Engineer: The binder covers a surface where the target's helices flank a short strand and its adjoining loops. The target is a polymerase nucleotidyl transferase domain-containing protein from Thermoproteaceae.

Target sequence: MDKWIEIAKAREGEIRARVKQYITERCPSADVVLFGSRARGDYHALSDWDLAIITPAGKYAVVHEEFGQAVYLPLSALNDILTSSMLILDIAHDGVLLCGKGDYWHILLKKVKEYVSEKGLIRTREGWYPAAAEQAL

Starting antibody Fv, numbered sequentially along each chain: VH: EVQLLESGGGLVQPGGSLRLSCAASGFTLGLATMGWVRQAPGKGLEWVSSIRMYLDLIYYADSVKGRFTISRDNSKNTLYLQMNSLRAEDTAVYYCAKYALERRSYFPKYWGQGTLVTVSS VL: DIQMTQSPSSLSASVGDRVTITCRASQYLVFMLNWYQQKPGKAPKLLIYSASRLQSGVPSRFSGSGSGTDFTLTISSLQPEDFATYYCQQDFTPYLTFGQGTKVEIK

Backbone model:
């Protein structure tokens, strides 16, 4: 019983160390943003660490890591990502900047705000949808 | 009830060192996001340093980076600010703060009374 | 760094007046801006967080509005105890910055 608790604590500590290293290695060249359950505050000790890595250029990718996921969001691809993925909208809505100067994060947030406003989107439990003003009764 | 009590301020010569302490009660300091904010006489507020809950990510203002070190001793429930290579422009009241996390924002919410650091020949 | 510019730097007003203080950020903050009140010789006191959320125990005559780069603190009916310096502060980045302050004097 106590041995299983110690194993779980050691595993949690290993994951935290890996996440911290992953973040700090990327801070010099990116804005690193926490999203998902940990950013919303509805998480437990073993919940995923969901990270957005925002850069001026590169390729959009969703990478599975042992600690959770890393989503690479190049600003150069932002218009394409906005038209094909709801994930970036959730990142912008929930995200907390962990490191970087915030220049890339600021641009992403502004672009998402403009897109959401332009398309008239609202957030629901099921995702992002046009406002109900277009609904037929 | 959250309480923060700073100590260790005083008069020091330029190039000297000083260590500030912030004794915390009413919460577990090691599980909190904490920081230091200073105010030079007759001037505005200036953020100095923070240490975040969870990963213990540490942040410094450019004006103090390389000279100041934030740390904590969880067994004493105490936050520290080690200040080296002190300059006249470091003269200020130094406040310890406990941050709140609300709507994805980390911001100073609970403040100590402050401790005065005077850097003068 | 994110620069925070408050306007005005100081003002004088009568009890009962409506007072408006503005804060402009050098970049987009969403809603990540807070307001503090500081009286001489005292630590700052949180008034408003997340642009518009009133901190518990703060009188309802205080309100905050704005988003993005332009934010406003309003005191709807100035009281004698509101003589203080007011600061805006951004937490959009982990590198916090404060406005230069606005001193409110009772005429």
């Amino acid at each position: 019983m106590d041995k299983w608790i110690e194993i779980a604590k050691a595993r949690e500590g290993e994951i935290r160390a890996r996440v911290k290293q992953y973040i700090t290695e990327r801070c010099p060249s990116a804005d690193v943003v926490l999203f998902g359950s940990r950013a919303r505050g509805d998480y437990h000790a073993l919940s995923d660490w969901d990270l957005a890595i925002i850069t001026p250029a590169g390729k959009y990718a969703v990478v599975h890591e042992e600690f959770g996921q890393a989503v690479y969001l190049p600003l150069s691809a932002l218009n394409d990502i906005l038209t094909s993925s709801m994930l970036i909208l959730d990142i912008a809505h929930d995200g907390v900047l962990l490191c970087g100067k915030g220049d890339y994060w600021h641009i992403l947030l502004k672009k998402v705000k403009e897109y959401v406003s332009e398309k008239g989107l609202i957030r629901t439990r099921e995702g992002w949808y046009p406002a109900a003003a277009e609904q037929a009764l | 009830e959250v309480q923060l009590l700073e100590s260790g301020g005083g008069l020091v010569q330029p190039g000297g060192s000083l260590r500030l302490s912030c004794a915390a009660s009413g919460f577990t300091l090691g599980l909190a996001t904490m920081g230091w904010v200073r105010q030079a006489p007759g001037k505005g507020l200036e953020w100095v340093s923070s240490i975040r809950m969870y990963l213990d990510l540490i942040y410094y203002a450019d004006s103090v980076k390389g000279r100041f070190t934030i740390s904590r001793d969880n067994s004493k429930n105490t936050l520290y600010l080690q200040m080296n290579s002190l300059r006249a422009e470091d003269t200020a009241v130094y406040y310890c703060a406990k941050y709140a996390l609300e709507r994805r924002s980390y911001f100073p919410k609970y403040w100590g009374q402050g401790t005065l650091v005077t850097v003068s020949s | 760094d994110i620069q925070m510019t408050q306007s005005p730097s100081s003002l004088s007003a009568s009890v009962g007046d409506r007072v408006t203080i503005t804060c402009r950020a050098s970049q987009y903050l969403v809603f990540m801006l807070n307001w503090y009140q500081q009286k001489p010789g005292k630590a700052p006191k949180l008034l408003i967080y997340s642009a518009s959320r009133l901190q518990s125990g703060v009188p309802s005559r205080f309100s905050g509005s704005g988003s993005g780069t332009d934010f406003t603190l309003t005191i709807s009916s100035l009281q004698p105890e509101d003589f203080a310096t007011y600061y805006c502060q951004q937490d959009f980045t982990p590198y916090l910055t404060f406005g230069q302050g606005t001193k409110v004097e009772i005429k």

How do they meet?

Analyst: Heavy-chain CDR-H2 lies against the target's R16, V19, K20 and W49 and hydrogen-bonds to the strand at L97 and L98. CDR-H3 reaches A92 through V96, while the light chain covers L97 and the helix from W105 to K110. All structures and outcomes here are model predictions, untested by experiment. Each round is compared with the reference, the best design so far.

Engineer: Are light-chain Y28N and Y95S likely to reinforce the interaction?

Analyst: No, they are predicted to undermine it severely. Y28 rests on the target's H106, L109 and K110, while Y95 only grazes G100. The variant has no reliable placement on the target. Losing the broad ring at 28 is a plausible cause, but the swaps aren't separated.

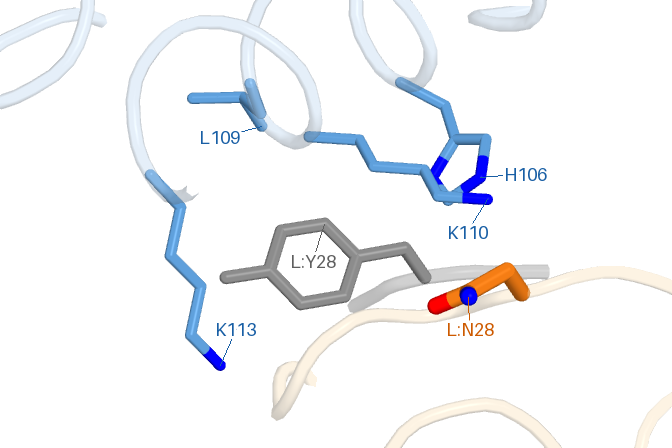
Light-chain Y28N beside the target's H106, L109 and K110, with the old side chain gray, the new one orange and target residues blue. The close-ups each come from a single predicted structure, whose polar contacts are dashed; the text counts only contacts that most of the models share.

Engineer: What's the verdict on heavy-chain R104K with light-chain Y28N?

Analyst: Unfavourable, with much weaker predicted binding. R104 hydrogen-bonds to the backbone of the target's A92 and H93 and lies against H93, D94 and V96. Lysine keeps the charge but offers fewer hydrogen-bond donors. Again no dependable pose emerges, and the recurrence of Y28N makes it a suspect.

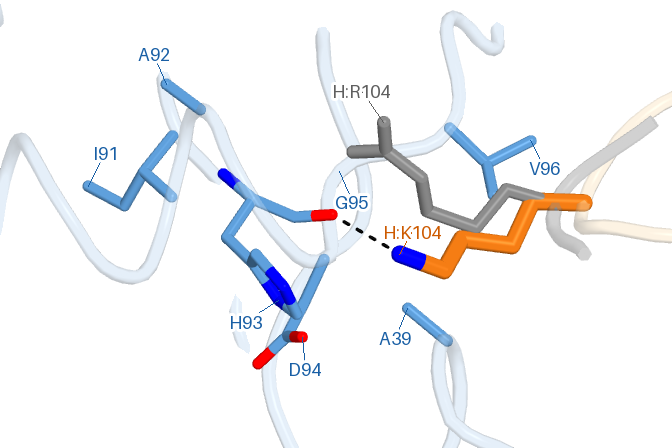
Heavy-chain R104K near the target's A92 through V96.

Engineer: Are light-chain Y28F and F92W bad news for binding?

Analyst: Yes, very bad news in the prediction. F92 sits against the target's W105, H106 and L109, next to Y28's patch, and the variant's position becomes uncertain. Tryptophan may crowd that helix, or Y28's hydroxyl may matter.

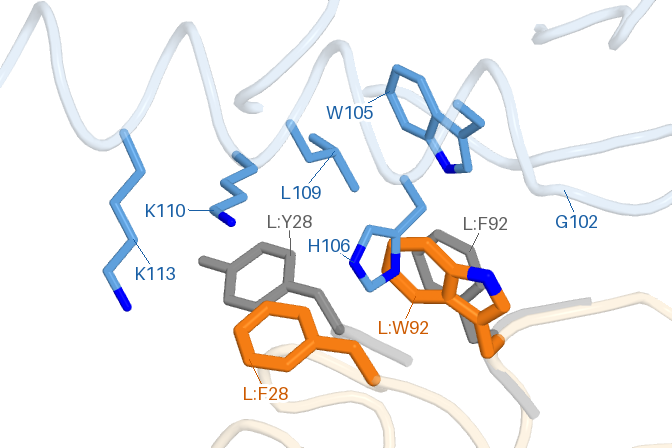
Light-chain Y28F and F92W by the target's W105, H106, L109 and K110.

Engineer: Is heavy-chain L57W likely to strengthen the interaction?

Analyst: No, it is expected to weaken it greatly. Leucine leans on the target's K20, and with tryptophan the complex cannot be placed confidently. The double ring is probably too bulky for this spot.

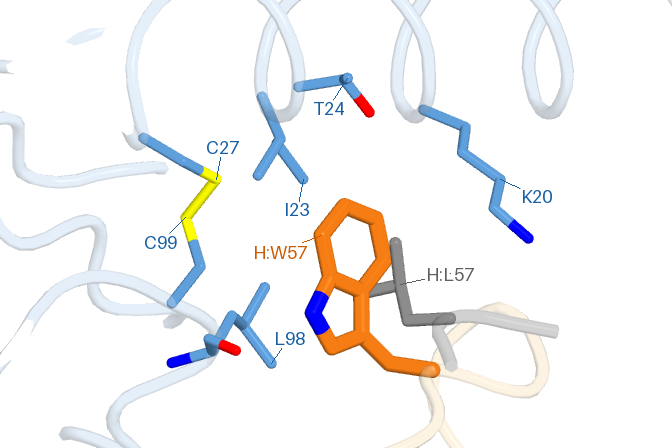
Heavy-chain L57W near the target's K20, I23 and L98.

Engineer: How does heavy-chain Y54I fare?

Analyst: Very favourably: predicted binding improves greatly. Tyrosine merely brushes the target's W49, whereas isoleucine settles against L98. A compact, branched hydrocarbon seems to suit that nonpolar strand residue better than a long ring with a polar tip. This becomes the reference.

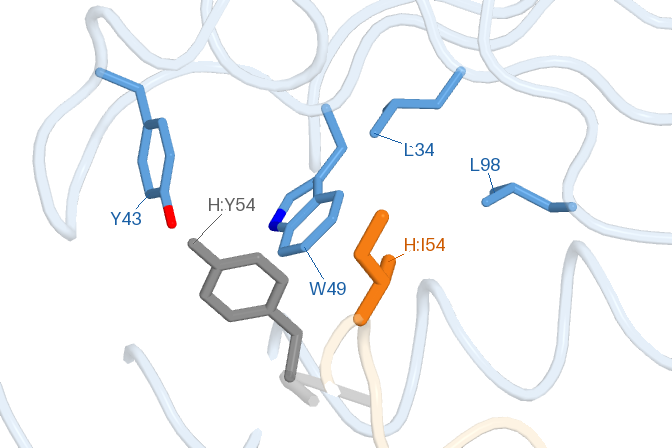
Heavy-chain Y54I among the target's L34, Y43, W49 and L98.

Engineer: Does heavy-chain L55G spell trouble?

Analyst: Yes, modelled binding is far worse. L55 nestles against the target's R16 and W49, and its backbone hydrogen-bonds to K20. Glycine leaves no credible pose. It could still make that backbone bond, so the likelier problems are lost packing and a looser loop.

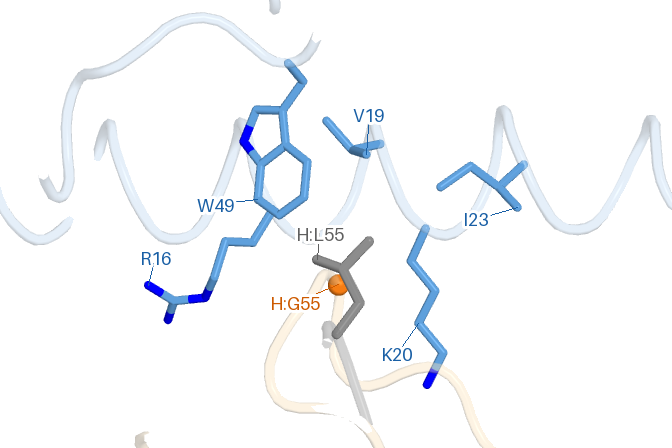
Heavy-chain L55G beside the target's R16, K20 and W49.

Engineer: Should heavy-chain R104K with light-chain V30P reinforce the interaction?

Analyst: No, they likely undermine it. In this reference, R104 bonds to the backbone of the target's A92, H93 and G95, and lysine loses the G95 bond. Proline, like valine, hardly reaches L109. Nearby, light-chain Q27 loses contact with the target's H106, and Y28 with L109, perhaps because proline reshapes CDR-L1. Either swap could be responsible.

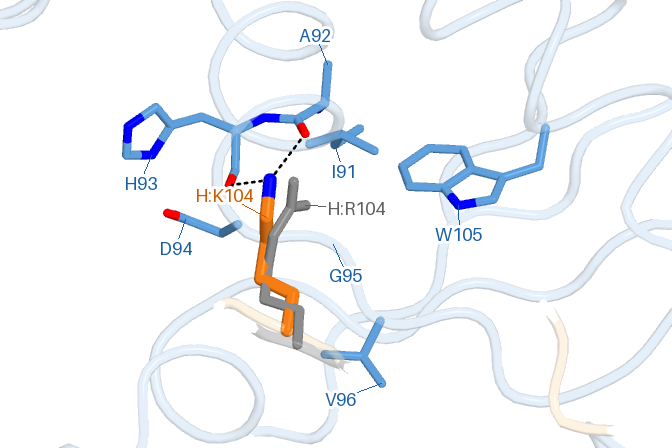
Heavy-chain R104K by the target's A92, H93 and G95.

Engineer: What's the verdict on heavy-chain L55S and Y59M?

Analyst: Strongly unfavourable for predicted binding, with no trustworthy pose. Serine is too small and polar to reproduce leucine's packing on the target's R16 and W49. Y59 both touches the target's L98 and bonds to its backbone, and methionine lacks the hydroxyl for that bond. Both losses could contribute.

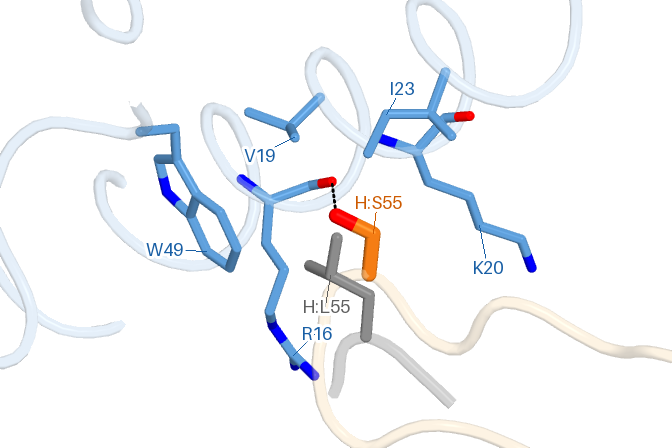
Heavy-chain L55S near the target's R16, K20 and W49.

Engineer: Are light-chain F92I and Y95F bad news?

Analyst: Yes, predicted binding falls sharply. Isoleucine keeps the target's H106 but gives up W105 and L109, and light-chain Y28 trades H106 for K113. Position 95 only skims G100 either way. That points toward poorer packing at 92, without clearing Y95F.

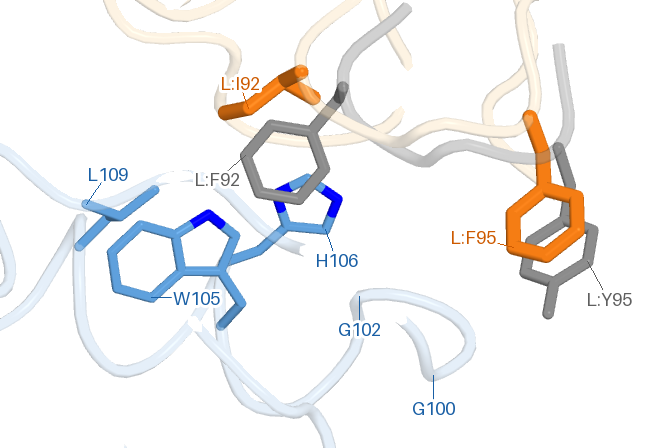
Light-chain F92I and Y95F near the target's G100, W105, H106 and L109.

Engineer: Is the interaction likely to gain from heavy-chain R104Q and light-chain V30D?

Analyst: Yes, it is likely reinforced. Glutamine keeps the bonds to the backbone of the target's A92, H93 and G95, so these apparently need no positive charge. Aspartate replaces a marginal touch on L109 with a salt bridge to the target's K113. Heavy-chain I54 also gains contact with L34. The salt bridge is an attractive explanation, though neither swap is isolated. Both enter the reference.

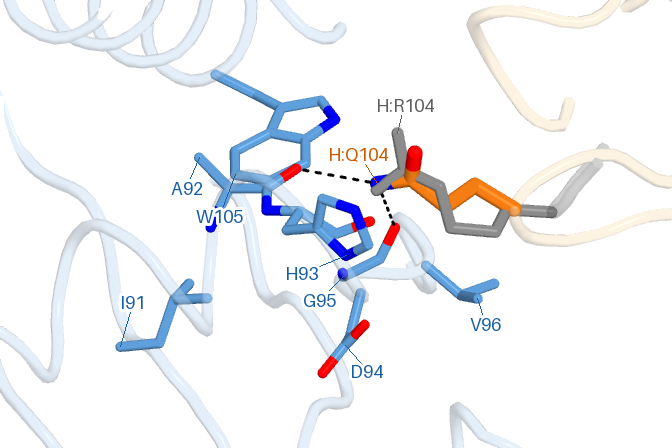
Heavy-chain R104Q beside the target's A92 through G95.

Engineer: And the verdict on light-chain F31H and F92L?

Analyst: Favourable: modelled binding improves, and both are carried forward. Position 31 has no persistent target contact before or after. Leucine at 92 keeps the target's W105, which isoleucine lost, while releasing H106 and L109. Light-chain Q27 now hydrogen-bonds to H106, and heavy-chain Q104 rests on H93. The smaller side chain may let its neighbours settle, but F31H could also act indirectly.

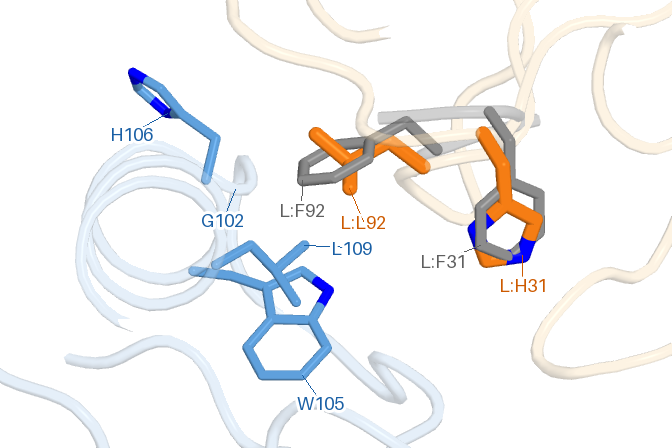
Light-chain F31H and F92L, with the target's W105, H106 and L109.

Engineer: Do heavy-chain M53V and L57F hurt binding?

Analyst: No, the prediction is about neutral, so the reference stays. Position 53 shifts from a faint touch on the target's Y43 to one on R16. Phenylalanine at 57 keeps K20 and exchanges L98 for I23, while heavy-chain L55 adds packing on K20. It looks like an even trade of nonpolar contacts.

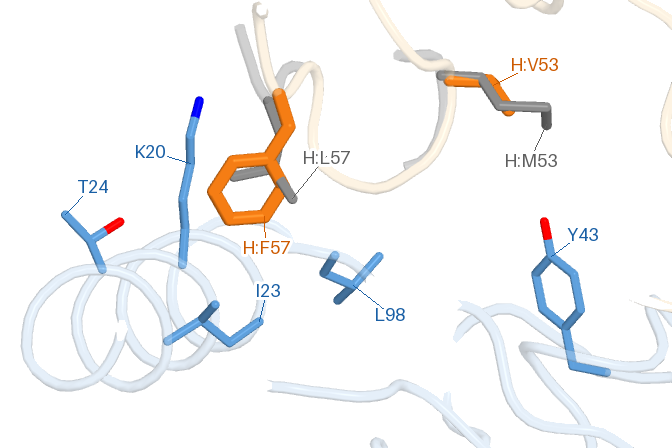
Heavy-chain M53V and L57F near the target's K20, I23, Y43 and L98.

Engineer: Are heavy-chain L29V and L57F likely to reinforce the interaction?

Analyst: No, they likely leave it about as is, and neither is kept. Neither residue at 29 engages the target steadily, and F57 repeats the same exchange. A single ring seems tolerated here, although tryptophan was not in the starting design.

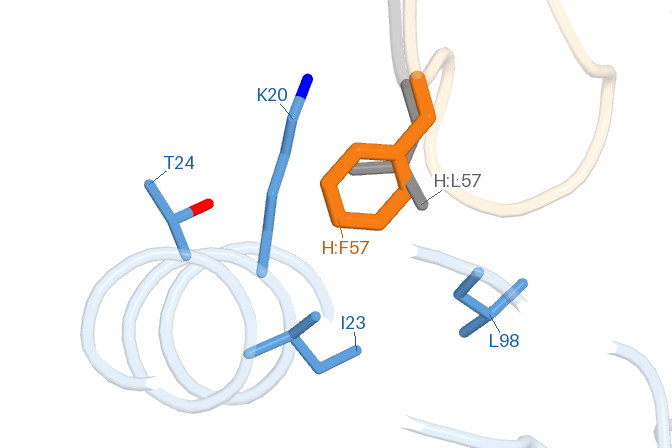
Heavy-chain L57F beside the target's K20, I23 and L98.

Engineer: What's the verdict on heavy-chain L55V with light-chain L92V?

Analyst: Unfavourable, with weaker predicted binding. V55 keeps the target's W49 and reaches I23, but loses R16 and the K20 bond. V92 moves from W105 to H106, and light-chain Q27's bond and Y28's packing there disappear. New backbone bonds from heavy-chain M53 and I54 to R16, and light-chain I2's contact with H106, apparently don't compensate. Valine may be too short at either site.

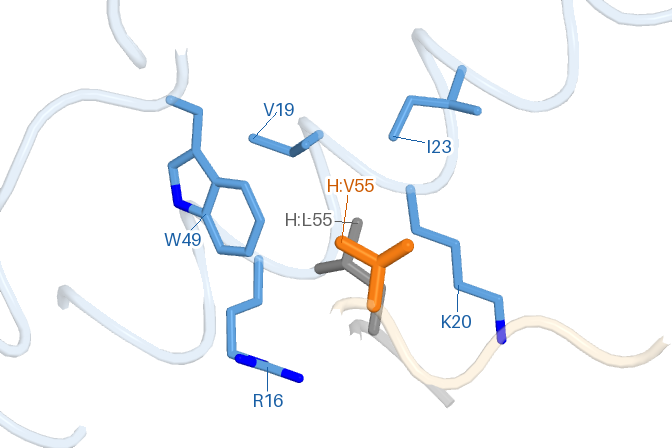
Heavy-chain L55V near the target's R16, K20, I23 and W49.

Engineer: Which design comes out best overall?

Analyst: The one with heavy-chain Y54I and R104Q and light-chain V30D, F31H and F92L. Its interface is modelled confidently, and it is predicted to bind far better than the start.

Its sequences: VH: EVQLLESGGGLVQPGGSLRLSCAASGFTLGLATMGWVRQAPGKGLEWVSSIRMILDLIYYADSVKGRFTISRDNSKNTLYLQMNSLRAEDTAVYYCAKYALERQSYFPKYWGQGTLVTVSS VL: DIQMTQSPSSLSASVGDRVTITCRASQYLDHMLNWYQQKPGKAPKLLIYSASRLQSGVPSRFSGSGSGTDFTLTISSLQPEDFATYYCQQDLTPYLTFGQGTKVEIK

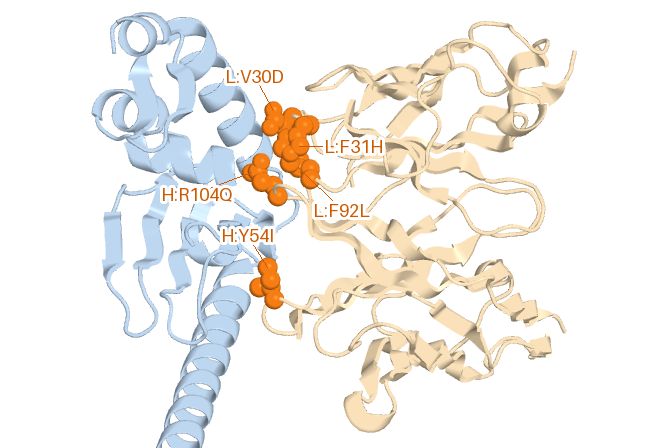
The whole final complex, with the target pale blue, the binder pale orange and side chains that differ from the start as orange spheres.

Engineer: So what does this target want from a binder?

Analyst: On the heavy chain, the predictions favor nonpolar packing: isoleucine at 54 against the target's L34 and L98, leucine at 55 against R16 and W49, and leucine or phenylalanine at 57 against K20. The target's backbone takes hydrogen bonds from R52 and Y59 along the strand, and from Q104 around H93.

On the light chain, they favor Y28 along the target's helix, Q27 bonding to H106, an acidic residue at 30 facing K113, and leucine at 92 on W105, with T93 and P94 covering L97.

They argue against glycine at heavy-chain 55 and tryptophan at 57. On evidence from paired swaps only, they also disfavor serine or valine at heavy-chain 55, lysine at 104, replacing light-chain Y28, proline at light-chain 30, and tryptophan, isoleucine or valine at light-chain 92.